# Mutational analysis of a minibinder against Protein SCO1/2

The target is Protein SCO1/2 from Burkholderiales.

Target sequence: MQRRYFISTLAAALTVLATAAPGMAAPAYNGIDVTGAAIGPDYQLFYADGKPASLRDFKGKYVMLFFGFTQCPDVCPTALSRAVEIKRLLGADGNKLQIVFATVDPERDTGPLLAEYMRAFDPTFVSVRGNLAQTAKAAADFKIFYRKVPSGSSYTMDHTAITYVFDADSKIRLAFKHDQSAQQCADDLRKLMAPARPTSFLKGLFQ

Starting binder sequence: QEEIEEFTLIDLGDEIYIEEILPKNSPNKEFYDYLFEQFKSIALRAALDAAGSLDAYDIVEKIYEKGDNVYRTFRTKRK

This is the structural model for those sequences.
């Protein structure tokens, strides 16, 4: 009977189908996993009221950090409106999320102006600013490029459009691309916020 | 010694130079690829702002391997 030979051939074919390349697996996040990357790790900036600012001030919360400026016509209001929607999509977990807006245009973005700008989006959103040197150092440490662009009798700014995500221990975890939807960002944050499966309970089951 | 992750932008007025150095199997390749494209876009816009046309510039991108690392460079330089 030819049953042995046919079964061996079928098992080999199934083995080939089961050996899909690792790069074909779905990524863990919609955004970019940057865990352990040399981004930041912190800035030397100030809150709108002039108090010294640190990412570690938000220990216990996840932080979304975005570099922009208040006179940005599209990229910044789009990113901040997305952050409002992300908080809404997270429901009760939205209380675990802090949005921080760092200006790259401190000459025009004063503390009072930044505070007013943040309030227009959400009362929990926070801004940070520094002088020109502090801004340049923070941007460099966070891999943010920016430049002034002449516009009429004044200027606008080009800048990198990335939102960085820090976990509750102030460690870098994700970079959200500008074109990620609020739902995609919220899905990533839920995954990041999910408690680790209790290993002691599972360990008992496998002993 | 071989885990080099460097990203450099140099603005020399009439020239912008971008260099990325990554290990061949860098876990951060996706991030640095995204970053590289954003910096290229800004460099090209700077050239357009300065001259009104990219035709005024030599624009070169190179990718090459050296040892365990991949080098990626992008340059705009006014003719």
């Amino acid at each position: 009977m030819q049953r042995r030979y046919f079964i061996s051939t079928l098992a080999a074919a199934l083995t080939v189908l089961a050996t899909a390349a690792p790069g074909m697996a779905a990524p863990a996040y919609n955004g970019i996993d940057v865990t352990g990357a040399a981004i930041g790790p912190d800035y030397q900036l100030f809150y709108a009221d002039g108090k010294p600012a640190s990412l570690r001030d938000f220990k216990g919360k996840y932080v979304m950090l975005f570099f922009g400026f208040t006179q940005c016509p599209d990229v910044c209001p789009t990113a901040l409106s997305r952050a409002v929607e992300i908080k809404r999509l997270l429901g009760a977990d939205g209380n675990k999320l802090q949005i921080v807006f760092a200006t790259v245009d401190p000459e025009r973005d004063t503390g009072p102006l930044l505070a007013e700008y943040m309030r227009a989006f959400d009362p929990t959103f926070v801004s940070v600013r520094g002088n020109l040197a502090q801004t340049a150092k923070a941007a460099a440490d966070f891999k943010i490029f920016y430049r002034k662009v002449p516009s009429g009798s004044s200027y606008t700014m080009d800048h990198t459009a990335i939102t960085y995500v820090f976990d509750a221990d102030s460690k870098i975890r994700l970079a959200f691309k500008h074109d990620q939807s609020a739902q995609q960002c919220a899905d990533d944050l839920r995954k990041l916020m999910a408690p680790a499966r209790p290993t002691s309970f599972l360990k008992g089951l496998f002993q | 010694q071989e885990e080099i992750e460097e990203f450099t932008l140099i603005d020399l007025g009439d020239e912008i130079y971008i260099e990325e150095i990554l290990p061949k199997n860098s876990p951060n390749k996706e991030f640095y690829d995204y970053l590289f494209e954003q910096f290229k876009s800004i460099a090209l816009r700077a050239a357009l702002d300065a001259a009104g046309s990219l035709d005024a510039y030599d624009i070169v991108e190179k990718i090459y391997e050296k040892g365990d690392n991949v080098y990626r460079t992008f340059r705009t330089k006014r003719k």

All structures and changes in binding reported here are predicted, not measured.

## 1. Phe31Leu and Gln38Lys

Taken together, the binder mutations Phe31Leu and Gln38Lys appear to strongly disfavor predicted binding, so the starting design is retained. Both lie in the first helix. Leu31 still touches target Val34 and Ile39 but not Lys143, Tyr164 or Ala175. Lys38 finds no lasting partner, whereas glutamine rests against target Thr160 and hydrogen-bonds to the Ala161 backbone. This mutant alone cannot separate the two effects.

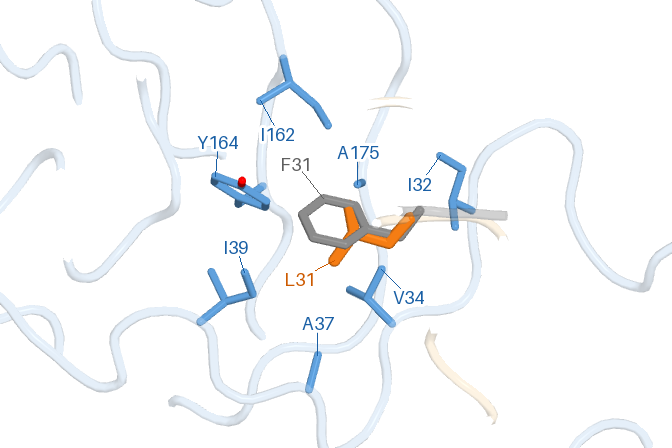
Phe31Leu, with the old side chain gray, the new one orange and target residues, including Val34, Ile39 and Tyr164, blue. These views use one predicted model apiece and draw its polar contacts as dashes; the text counts only contacts that most of the models share.

## 2. Asn28His

Asn28His probably gives a better binder, according to the prediction, and is carried forward. The loop asparagine only grazes target Val34 and Ala37. Histidine lies against target Val34, Gly36 and Ala37 and hydrogen-bonds to the backbone of Thr35 and Ala37, suggesting that a polar ring suits this loop of small residues. The binder also shifts, and its Gln38 loses the bond to target Ala161.

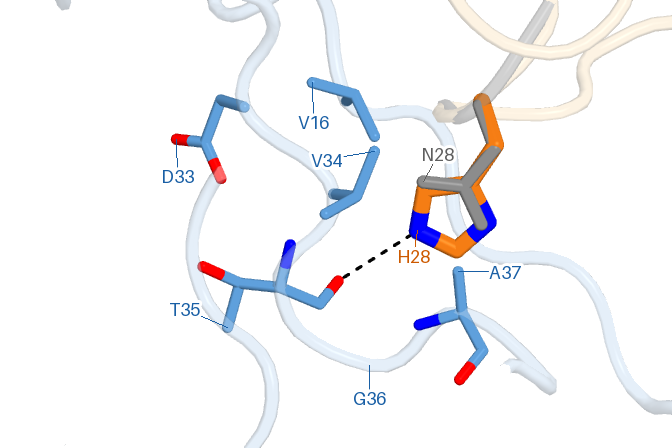
Asn28His beside target Val34, Thr35, Gly36 and Ala37, with the old binder overlaid on the new pose.

## 3. Ser26His

The modelled interface after Ser26His is plausibly as stable as before, and the mutation is not kept. Neither side chain at this loop position engages the target consistently. As the pose shifts, binder Asp11 replaces Asp49 in a salt bridge with target Arg147, binder Ala46 leaves that arginine, and binder Gln38 regains its backbone bond. These changes may cancel out.

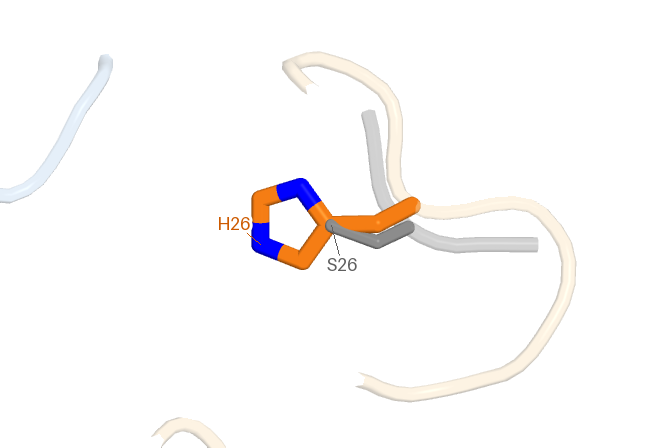
Ser26His, with the old binder overlaid on the new pose and no target residue near enough to draw.

## 4. Phe31Val

In our computational screen, Phe31Val is predicted to strengthen binding, and this mutant becomes the best design so far. Valine keeps target Val34 and Ile39, gives up Tyr164 and Ala175, and adds Ile32. The binder resettles, with its Leu35 against target Ile162 and its Tyr34 bonded to the target Ala161 backbone. A smaller hydrophobic residue may let the helix seat better.

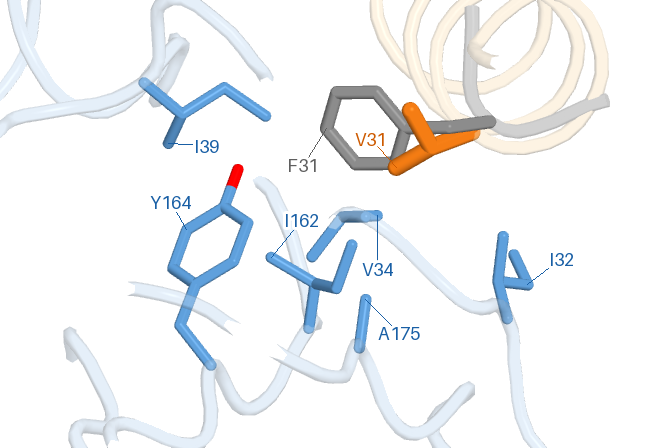
Phe31Val among target Ile32, Val34, Ile39, Tyr164 and Ala175.

## 5. Tyr34Trp

Taken on its own, Tyr34Trp appears binding-neutral in the prediction and is not adopted. At this helix position, tryptophan still covers target Ile162 and Lys177 but lacks tyrosine's hydrogen bonds to the Ala161 and His178 backbone. Gains elsewhere, such as binder Ile16 meeting target Phe145, may compensate, or those bonds may contribute little.

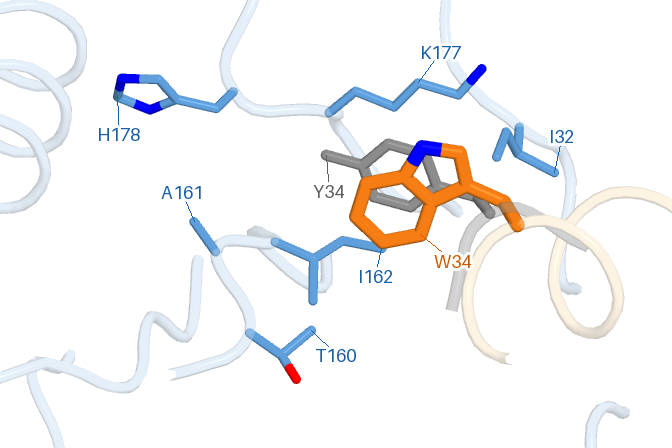
Tyr34Trp near target Ala161, Ile162, Lys177 and His178.

## 6. Val31Leu and Ile42Arg

Val31Leu with Ile42Arg probably makes a worse binder, as modelled, and both are dropped. Leu31 loses target Ile32. Farther along the helix, Arg42 gains a salt bridge with target Asp158 and a hydrogen bond to the His159 backbone, but loses isoleucine's contact with Arg147. The new polar contacts may not repay the cost of partly burying a charge, although neither mutation is isolated here.

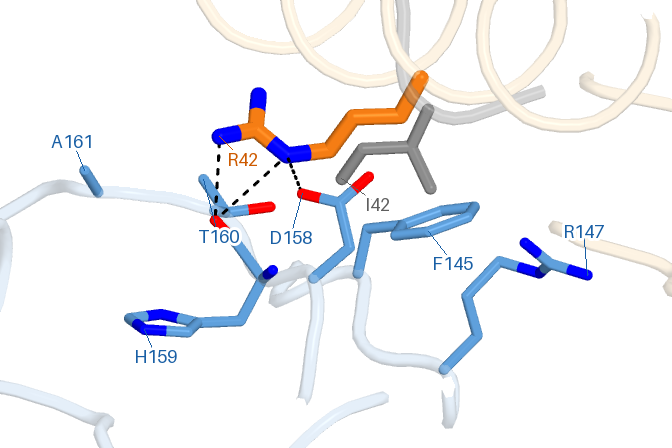
Ile42Arg with target Phe145, Arg147, Asp158 and His159.

## 7. Glu30Ile and Ile42Tyr

The computed interface after Glu30Ile and Ile42Tyr is plausibly less stable, leaving the best design so far unchanged. Helix residue 30 touches target Ile32 either way. Tyr42 retains only target Phe145, whereas isoleucine also reaches Arg147, Asp158 and His159. A poor fit of the bulky ring is the likelier cause, though Glu30Ile could contribute.

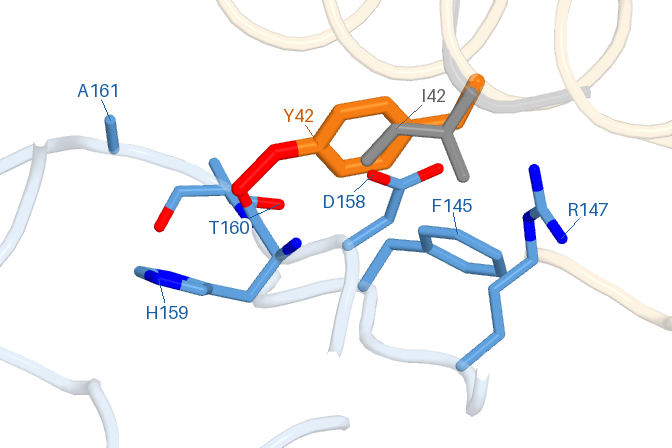
Ile42Tyr beside target Phe145, Arg147, Asp158 and His159.

## 8. Leu35Lys

Leu35Lys is predicted to weaken binding greatly and is discarded. The helix leucine sits against target Lys143 and Ile162. Lysine hydrogen-bonds to target Tyr164 and the Lys143 backbone but abandons Ile162. It likely suffers from trading a hydrophobic contact for a partly buried positive charge beside a target lysine.

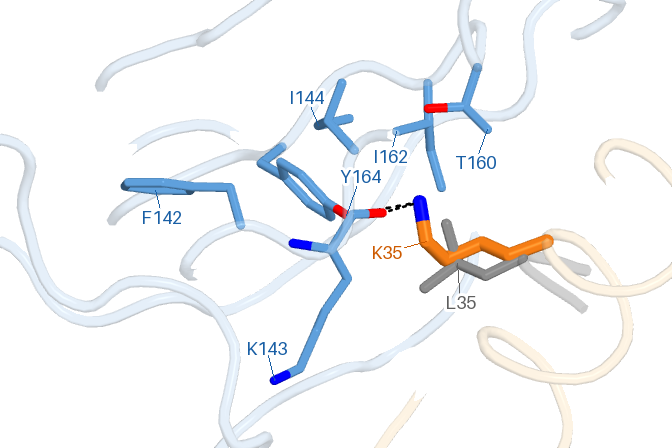
Leu35Lys among target Lys143, Ile162 and Tyr164.

## 9. Leu9Val and Phe39Ser

Taken as a pair, Leu9Val and Phe39Ser appear to favor predicted binding, and both are carried forward. Val9, in the first strand, and Ser39, in the helix, still touch target Phe145, although residue 39 loses target Lys143 and Ile144. Binder Asp11 and Ile16 now reach target Phe145, and the aspartate forms a salt bridge with target Arg147. Reduced bulk may let the binder's strands approach, but neither mutation can be credited alone.

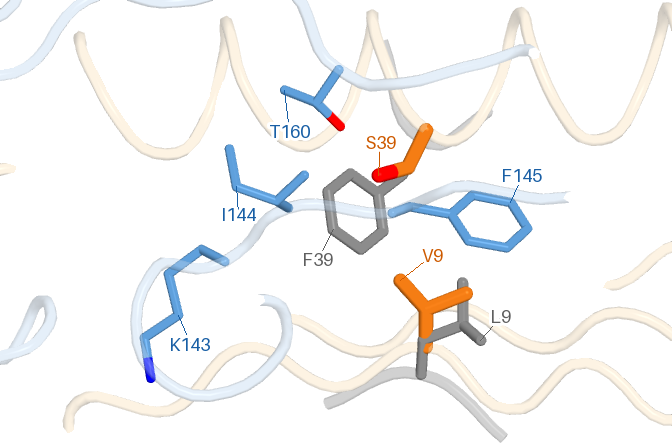
Phe39Ser and Leu9Val near target Lys143, Ile144 and Phe145.

## 10. Tyr34Phe

Tyr34Phe is probably a neutral change by prediction, and tyrosine stays. Removing the hydroxyl eliminates the hydrogen bonds to the backbone of target Ala161 and His178, while the ring remains on Ile162 and Lys177. Together with Tyr34Trp, this suggests that aromatic packing matters more here than hydrogen bonding.

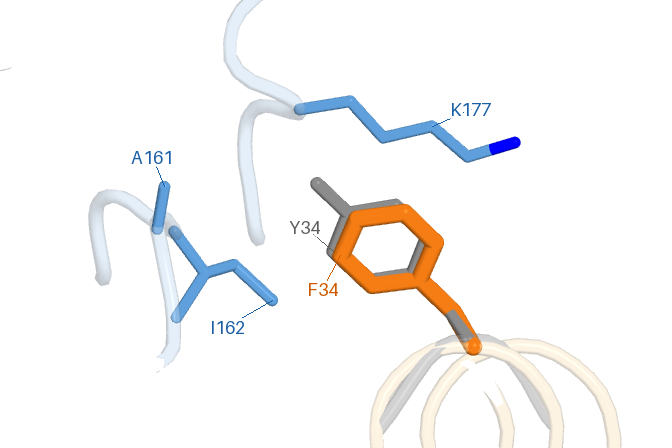
Tyr34Phe with target Ala161, Ile162 and Lys177, the old binder overlaid on the new pose.

## 11. Ser39Leu

After Ser39Leu, the predicted interface is plausibly less stable, so serine is retained. Both residues contact target Phe145, but with leucine, binder Ile16 loses that ring and binder Val31 loses target Ile39. New backbone bonds from binder Glu5 and Gly13 do not make up the difference. The result supports the inference that bulk at position 39 crowds its neighbors.

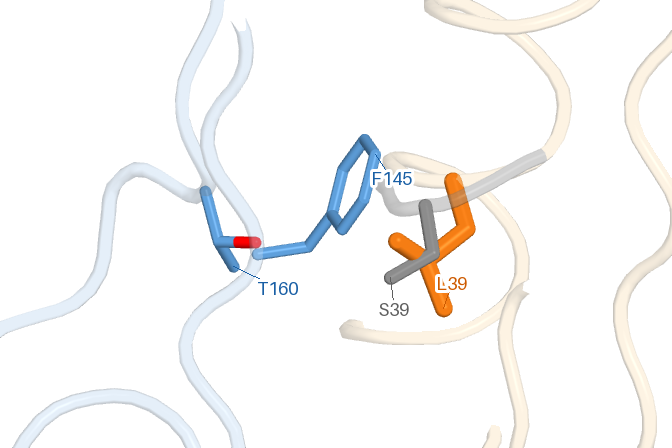
Ser39Leu beside target Phe145 and Thr160.

## 12. Val9Ala and Arg45Lys

In our screen, Val9Ala with Arg45Lys is predicted to leave binding about unchanged, and neither is kept. Ala9 still touches target Phe145, and Lys45, in the helix, preserves the salt bridge with target Asp158. Either positive side chain seems able to serve this acidic partner.

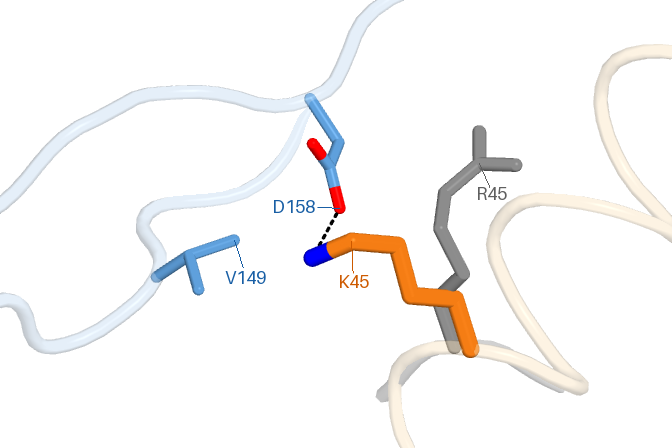
Arg45Lys near target Val149 and Asp158.

## 13. Phe7Leu and Val9Ala

Taken together, Phe7Leu and Val9Ala appear neutral for computed binding and are not adopted. Leu7 maintains the contact with target Lys143, and Ala9 that with target Phe145. This strand seems to tolerate smaller nonpolar residues, even though binder Val31 and Tyr32 lose target Ile39.

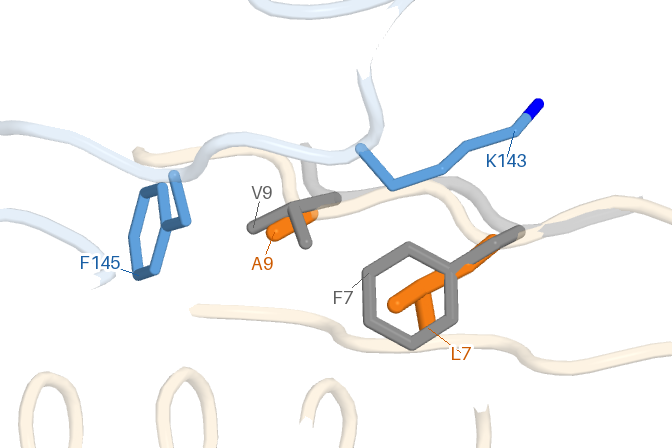
Phe7Leu and Val9Ala with target Lys143 and Phe145.

## 14. Gln38Glu

Gln38Glu is probably neutral for predicted binding, and glutamine stays. Glutamate has nearly the same shape and reproduces both the packing against target Thr160 and the hydrogen bond to the Ala161 backbone. The lysine in mutant 1 keeps neither, perhaps because it lacks a side-chain oxygen to accept that bond.

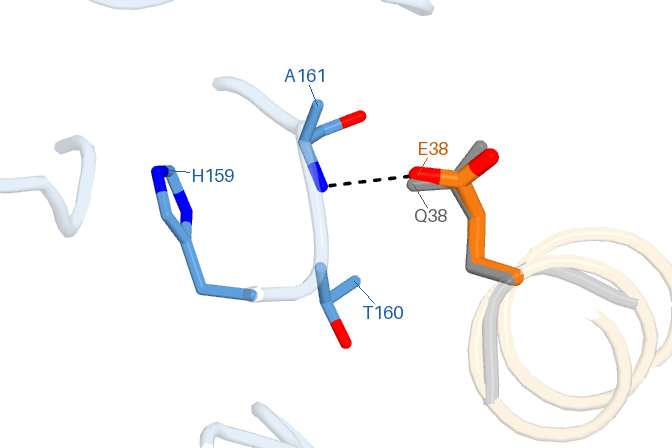
Gln38Glu beside target His159, Thr160 and Ala161.

## 15. Gly13Glu

With Gly13Glu, the modelled interface is plausibly as stable as before, and the best design so far stands. The loop glycine only brushes target Arg147. Glutamate makes no persistent contact despite its complementary charge, presumably remaining in solvent.

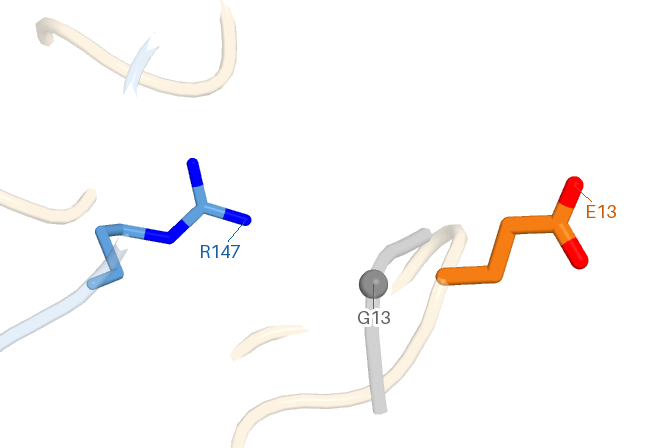
Gly13Glu near target Arg147.

## 16. Val31Leu

Val31Leu is predicted to leave binding essentially unchanged, and valine is retained. Leucine keeps target Val34 and Ile39 but loses Ile32. This tolerance points to Gln38Lys and Ile42Arg as the likelier liabilities in mutants 1 and 6, although the surrounding sequences differ.

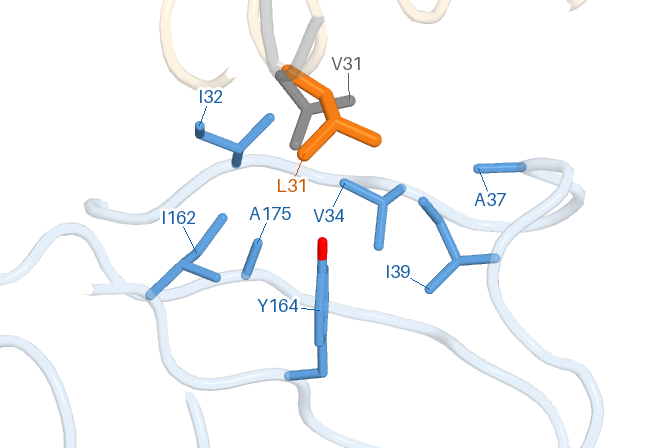
Val31Leu among target Ile32, Val34 and Ile39.

## The best design and what the target favors

The best design overall carries Leu9Val, Asn28His, Phe31Val and Phe39Ser. It is predicted to bind far better than the start, with a confidently modelled interface.

Final binder sequence: QEEIEEFTVIDLGDEIYIEEILPKNSPHKEVYDYLFEQSKSIALRAALDAAGSLDAYDIVEKIYEKGDNVYRTFRTKRK

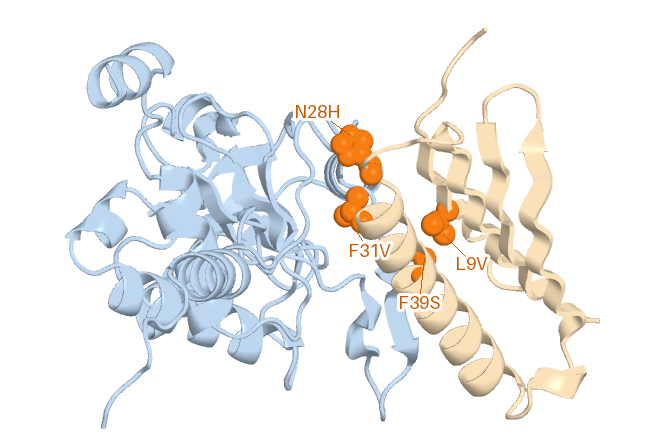
The final complex, with the target pale blue, the binder pale orange and side chains that differ from the start as orange spheres.

The predictions favor a binder whose first helix carries most of the interface. Its nonpolar face offers valine or leucine at 31 to target Val34 and Ile39, an aromatic ring at 34 to target Ile162 and Lys177, leucine at 35 to target Lys143 and Ile162, and isoleucine at 42 to target Phe145 and its neighbors.

The favored polar residues are histidine at 28 for the target backbone around Ala37, glutamine or glutamate at 38 for the target Ala161 backbone, and arginine or lysine at 45 for target Asp158. A small residue at 39, with valine or alanine at 9, appears to leave room for binder Asp11 and Ile16 to engage target Phe145 and Arg147.

The predictions disfavor lysine at binder position 35 and bulk at 39. On the weaker evidence of paired mutations, they also disfavor lysine at 38 and arginine or tyrosine at 42. Overall, they appear to reward well-fitted side chains more reliably than added hydrogen bonds.